# Mutations in a minibinder designed against UPF0102 protein A2557_08610

The target was UPF0102 protein A2557_08610 from Candidatus Lambdaproteobacteria.

Target sequence: MGLFSKPKSTPALELGAVGERAAKKHLKAQGYKILESNYRCSLGELDLVATKGEFLVFVEVKTRTQQDPLLQMTKTKVERLRKLGLFYLEEKGIRDLQPRFDVIAVTKDGAKLGLEHLENAF

Starting minibinder sequence: MSRRERRRLERELERDYRRAKRYILRLARRLFDPEEGERIADKVLDNPKDPGEFERRVKRVRRGLNRRQRRLFKRLVRNIRFFLGPYFNLLR

Structure prediction before any mutation:
Amino acid sequence: MGLFSKPKSTPALELGAVGERAAKKHLKAQGYKILESNYRCSLGELDLVATKGEFLVFVEVKTRTQQDPLLQMTKTKVERLRKLGLFYLEEKGIRDLQPRFDVIAVTKDGAKLGLEHLENAF
Amino acid sequence: MSRRERRRLERELERDYRRAKRYILRLARRLFDPEEGERIADKVLDNPKDPGEFERRVKRVRRGLNRRQRRLFKRLVRNIRFFLGPYFNLLR
């Protein structure tokens, strides 16, 4: 009997997991090295952290269906992500890479997934 | 917004700014020699009142730098804009 049992998945949780898997696959195919998935600290969570060339990239993954409007990043969310990124850089002592914030928007259209990778999104 | 809420937000902004500025100063010390890096960073960060004043300072400091220093300075300024830029109009 496991004391750690996973609650039943909801459609929103499964859509988010599909989006994150698609984003990771895309990043790997584009030559990124993924350093973190779902990094958590006292300030919040970062979806993905990756490197490519001179960049350390914090990636926010947004997943939606064709029925939902594309959600814009609010000022508050952007500021929170900047603080999280700075915390990560300080915690890991990273100063030799240029920080960058990207958004990967994953759109589920029936069985198909669409993906848009927005570099330097904010 | 209440007076109490405004004061709380101002304290939070000041704390966040100080944290980001500390990172920028450490970056400057790594990019240049430690004392020179801090002096260069301070020249652009000495209480700019708005984004325009910051950009004027960037141009002024850049003119006094050699080719190698300008490349490093460009990287420093990019990080200043990214991490401190959001605060230039918010802290007086």

All structures and binding outcomes described here were predicted by computation, and none was measured.

## F82Q

Compared with its parent, the starting design, the F82Q mutant was predicted to bind far more weakly. F82, on the binder's fourth helix, had rested against the target's R82 and F101, whereas the glutamine mutant could not be placed on the target with confidence. A phenyl ring suits both another aromatic ring and the long stem of an arginine, and a flexible, polar amide was probably a poor substitute. F82 was retained.

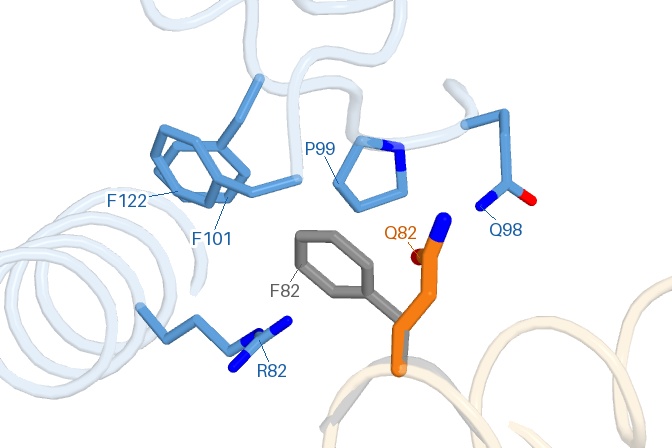
F82Q, laid onto the parent's pose near target R82, F101 and F122, with the old side chain in gray, the new one in orange and target residues in blue. Each close-up shows one of several predicted models, with close polar atoms joined by dashes; the discussion ignores those that don't recur across predictions.

## Y23I

The Y23I change seemed to hurt predicted binding severely. From the binder's first helix, Y23 had lain across L86, L89 and E90 of a target helix. With isoleucine, no reliable arrangement of the complex emerged. Since isoleucine is itself hydrophobic, the result suggested that the site also needed the reach or flat shape of the tyrosine, which stayed in the parent.

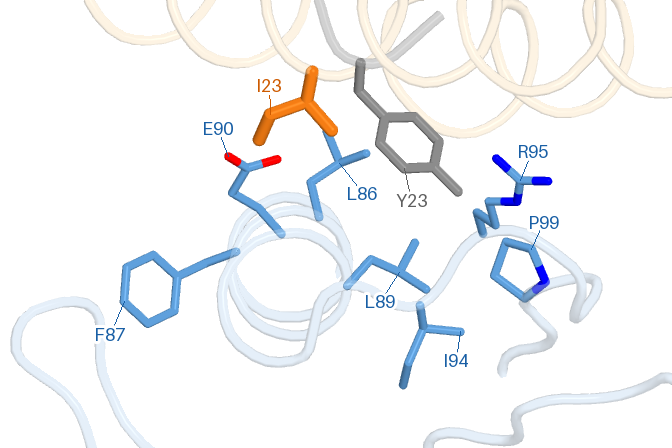
Y23I among target residues including L86, L89, E90 and I94.

## R19T

When the binder was altered by R19T, its predicted grip on the target remained about as it was. R19, on the first helix, had leaned on the target's L86, which the shorter threonine only grazed. Losing both the charge and most of this contact at no evident cost implied that arginine had contributed little here. The mutation was not adopted.

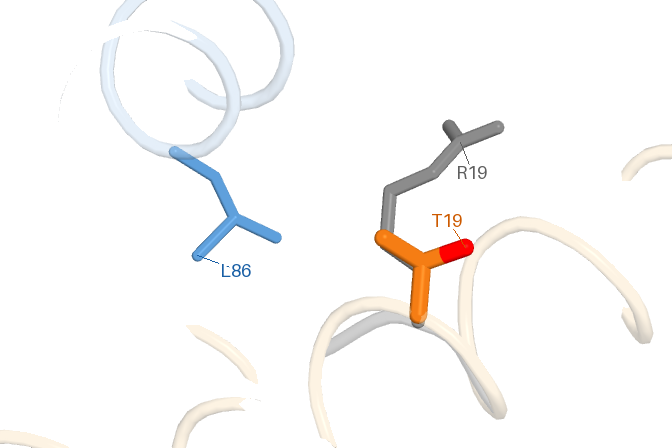
R19T beside target L86.

## R26Y

For R26Y, the prediction was that binding went down. The binder's R26, also on the first helix, had formed a salt bridge with the target's E90 and lain against its R95, despite their shared positive charge. The mutant's pose was uncertain. Tyrosine would have removed that repulsion but also the salt bridge, and the salt bridge appeared to matter more. The parent kept R26.

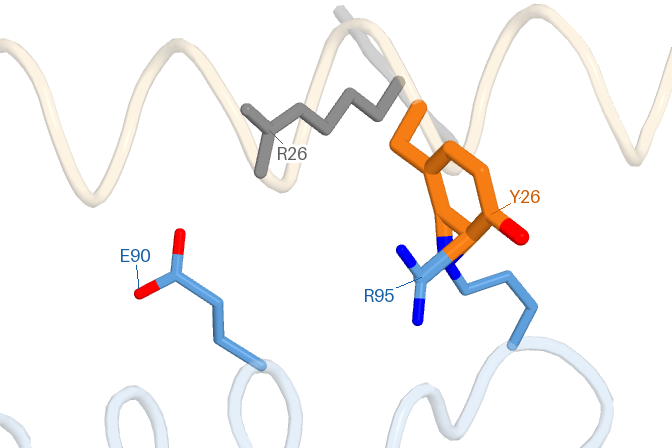
R26Y with target E90 and R95.

## R78N

Set against the parent, the R78N mutant was expected to bind more weakly. R78 had extended from the binder's fourth helix to lie against Q98, on a target strand. Asparagine may have been too short to maintain this contact, although the mutant gave no dependable pose in which to check. It was set aside.

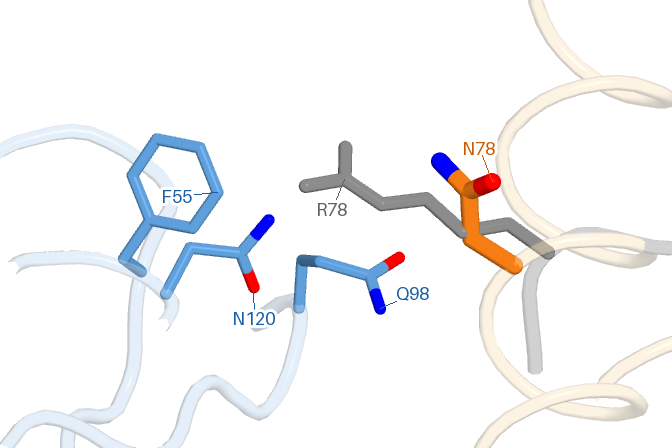
R78N near target F55, Q98 and N120.

## N79Y

The N79Y change appeared to do great harm to predicted binding. The binder's N79, next along the fourth helix, had made a hydrogen bond to the target's Q98, a natural pairing of two amides. With tyrosine, the binder no longer settled into a convincing position. The large ring probably could not reproduce this close polar contact and may have crowded the strand, so N79 remained.

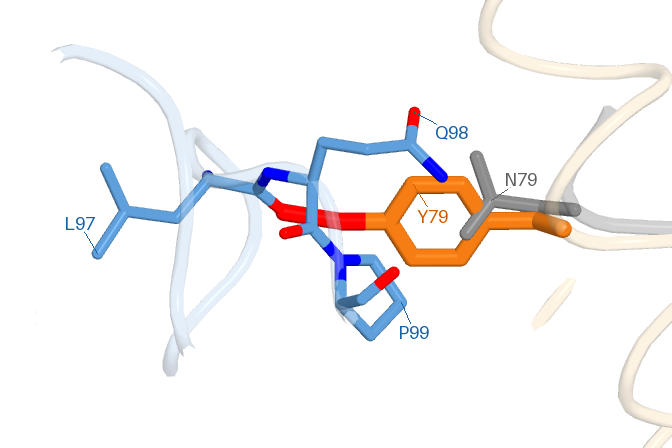
N79Y beside target L97, Q98 and P99.

## R19F

Altering the binder by R19F tightened its predicted grip considerably. Whereas arginine had touched only the target's L86, phenylalanine packed against L86, F87 and E90. The binder's R22 also gained a salt bridge with target E90. Given the neutral result with threonine, removing the arginine was unlikely to explain the gain, and a more plausible cause was the ring covering a hydrophobic patch that had been underused. This mutant became the parent.

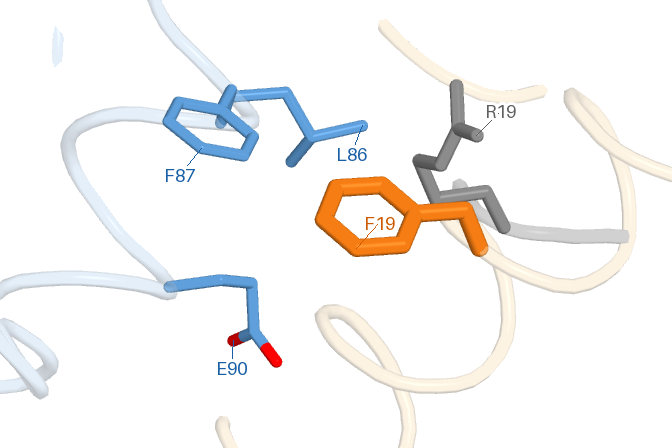
R19F against target L86, F87 and E90.

## L27W

For L27W, predicted binding fell sharply relative to the new parent. L27, on the binder's first helix, had only brushed the target's R95, and the tryptophan mutant lacked a trustworthy pose. So slight a contact did not account for so large a loss. The bulky indole may have collided with the target's loop or disturbed the packing of the binder itself. Leucine was kept.

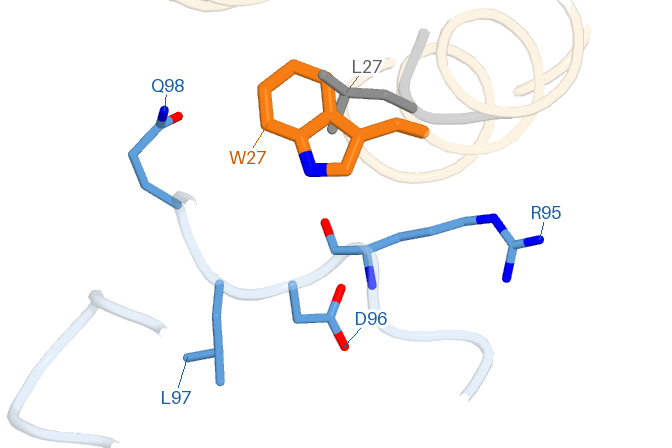
L27W, laid onto the parent's pose, near target R95, D96, L97 and Q98.

## R75H

The R75H mutant was predicted to bind much more weakly than the parent. There, R75 on the binder's fourth helix had made hydrogen bonds to the target's Q98 and to the backbone of its L97. Histidine still bonded to Q98 and packed against it, but the backbone bond was gone. Arginine's length and multiple hydrogen-bond donors probably let it span sites that the shorter ring could not. The mutation was discarded.

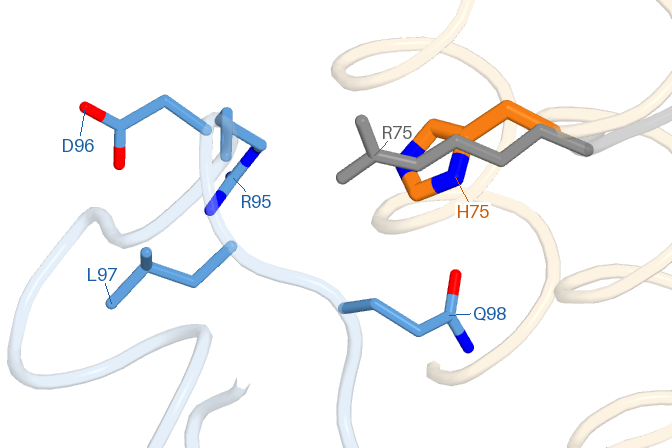
R75H beside target R95, D96, L97 and Q98.

## R30D

The R30D change seemed to help predicted binding. R30, on the binder's first helix, had lain against the target's R95, bringing like charges together. Aspartate preserved the contact and added a salt bridge, while the binder's Y23 gained a hydrogen bond to the backbone of target I94. Complementary charge may thus have drawn the helix into a better fit with this loop. R30D was carried forward alongside R19F in the parent.

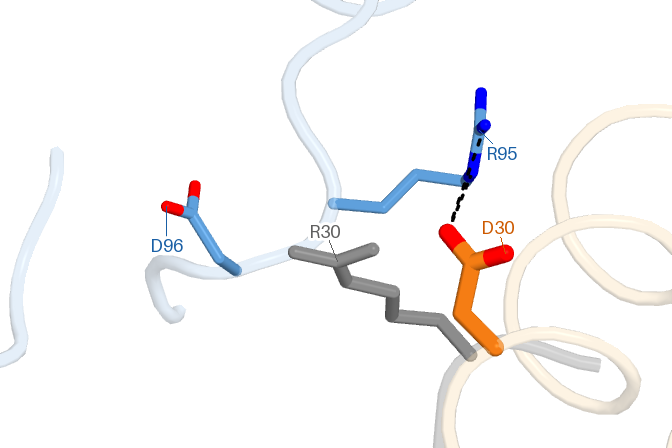
R30D near target R95 and D96.

## N79H

With the binder altered by N79H, its modelled grip loosened greatly. Histidine packed against the target's Q98 and P99 but did not make asparagine's hydrogen bond to Q98. Nearby, the binder's F82 picked up contact with target P99, and its F83 lost contact with target R82. As both histidine and tyrosine had fared badly, the position seemed to need a compact hydrogen-bonding side chain, with a ring perhaps displacing its neighbours. The parent was unchanged.

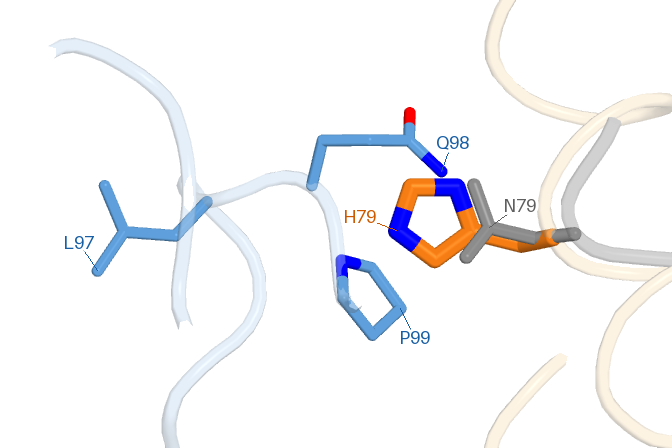
N79H beside target L97, Q98 and P99.

## N89G

For N89G, predicted binding was essentially flat. Neither asparagine nor glycine at this position on the binder's fourth helix made any lasting contact with the target. Glycine tends to destabilize helices, but so near the end of the chain it may have mattered little. The parent retained N89.

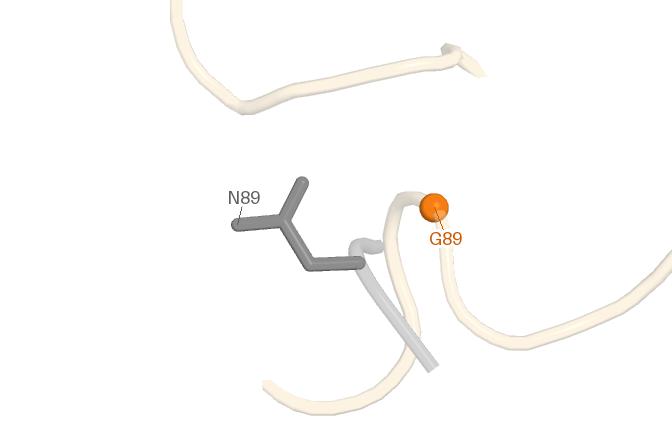
N89G, with no target residue close enough to be drawn.

## Y23Q

Against the parent, the Y23Q mutant was expected to bind far more weakly. By this stage the binder's Y23 touched the target's L86, L89, E90 and R95 and made a hydrogen bond to the I94 backbone. The glutamine mutant could not be positioned reliably. Although glutamine can form hydrogen bonds, it offers no broad nonpolar face to the leucines, which probably explained the loss. It was not taken up.

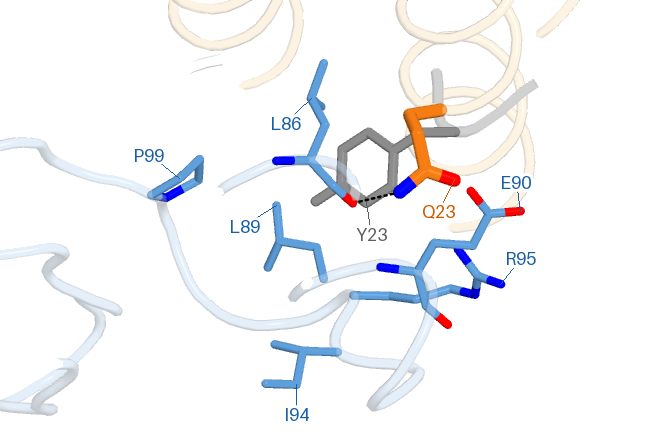
Y23Q among target L86, L89, E90, I94 and R95.

## Y23T

The Y23T change likewise seemed very damaging to predicted binding, and it left the pose of the complex unresolved. Threonine has a hydroxyl, but holds it too near the main chain to be likely to reach the target's I94, and it would cover little of L86 and L89. Together, the isoleucine, glutamine and threonine mutants suggested that neither hydrophobicity nor polarity alone could replace a large ring with a polar tip. Y23 stayed.

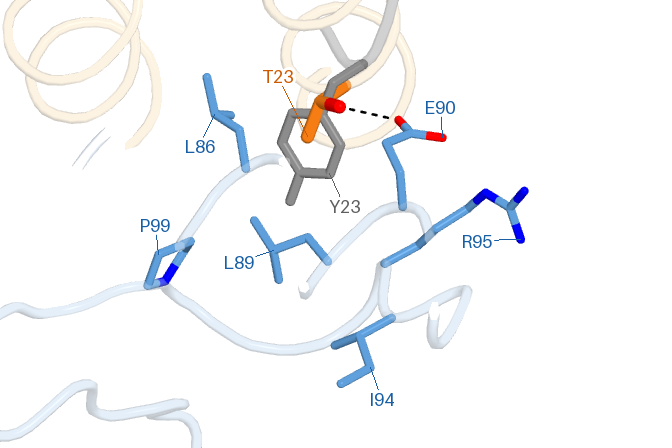
Y23T among target L86, L89, E90, I94 and R95.

## D30K

Altering the binder by D30K loosened its predicted grip. Lysine still lay against the target's R95, but the salt bridge disappeared, and the binder's Y23 lost both its contact with R95 and its hydrogen bond to the target's I94 backbone. With arginine and lysine each inferior to aspartate, the position appeared to prefer negative charge, perhaps partly because it helped seat Y23 against the loop. D30 was retained.

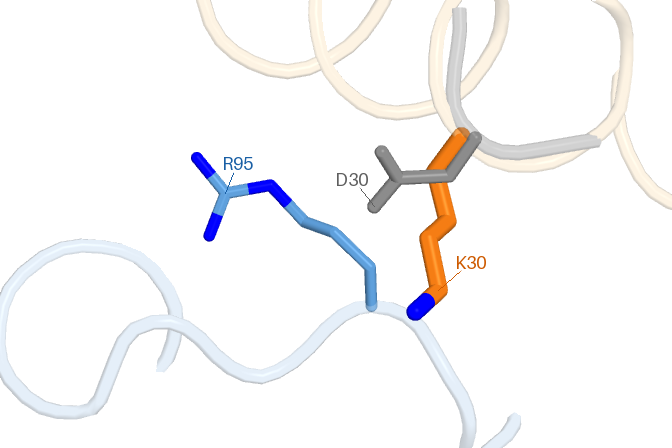
D30K beside target R95.

## R26Y with F19 and D30 present

For R26Y in the parent carrying R19F and R30D, predicted binding dropped steeply. This time the contacts could be examined: tyrosine remained against the target's R95 but lost the salt bridge to E90, and the binder's F83 no longer touched target R82. The decline in both backgrounds supported the inference that pairing with E90 was the arginine's main contribution. The mutation was again left out.

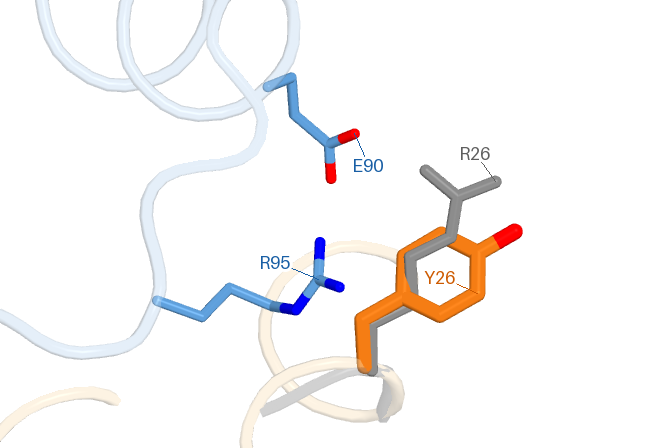
R26Y with target E90 and R95.

## The resulting design and what the target favored

The best design combined R19F and R30D. It was predicted to bind far better than the starting design, and its interface was modelled with confidence.

Final sequence: MSRRERRRLERELERDYRFAKRYILRLARDLFDPEEGERIADKVLDNPKDPGEFERRVKRVRRGLNRRQRRLFKRLVRNIRFFLGPYFNLLR

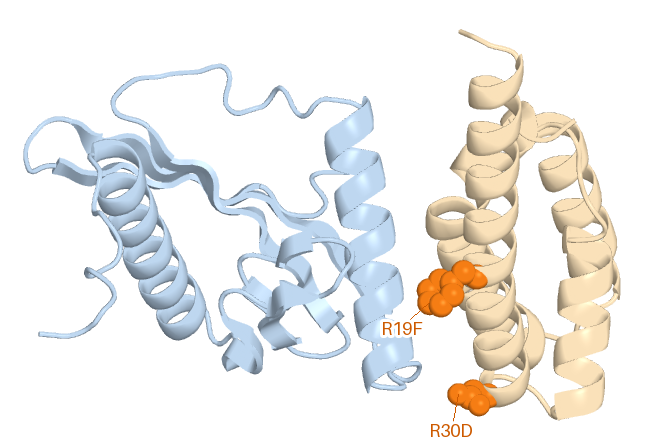
The whole final complex, with the target in pale blue, the binder in pale orange and the side chains that differ from the start as orange spheres.

The predictions favored aromatic side chains over the target's nonpolar surfaces. On the binder, these were phenylalanine at 19 against target L86 and F87, tyrosine at 23 across L86 and L89 with a hydrogen bond to the I94 backbone, and phenylalanine at 82 against R82, F101 and F122. The binder's F83, which covered target R82, L86, L89 and P99, belonged to this group but was never mutated.

Around this core, the predictions favored matched charges and well-placed hydrogen bonds. The binder did best with arginine at 26 facing target E90 and aspartate at 30 facing target R95, while its D16, also untested, paired with target K83. Near the target's Q98, the preferred binder residues were a compact asparagine at 79 and long arginines at 75 and 78, although R75 was not among the contacts of the final model.

The changes to avoid in the binder, on these predictions, were smaller or nonaromatic residues at 23 and 82, rings at 26, 75 and 79, a short side chain at 78, tryptophan at 27 and positive charge at 30. Added bulk was favored only at position 19, where an open hydrophobic patch appeared able to receive it.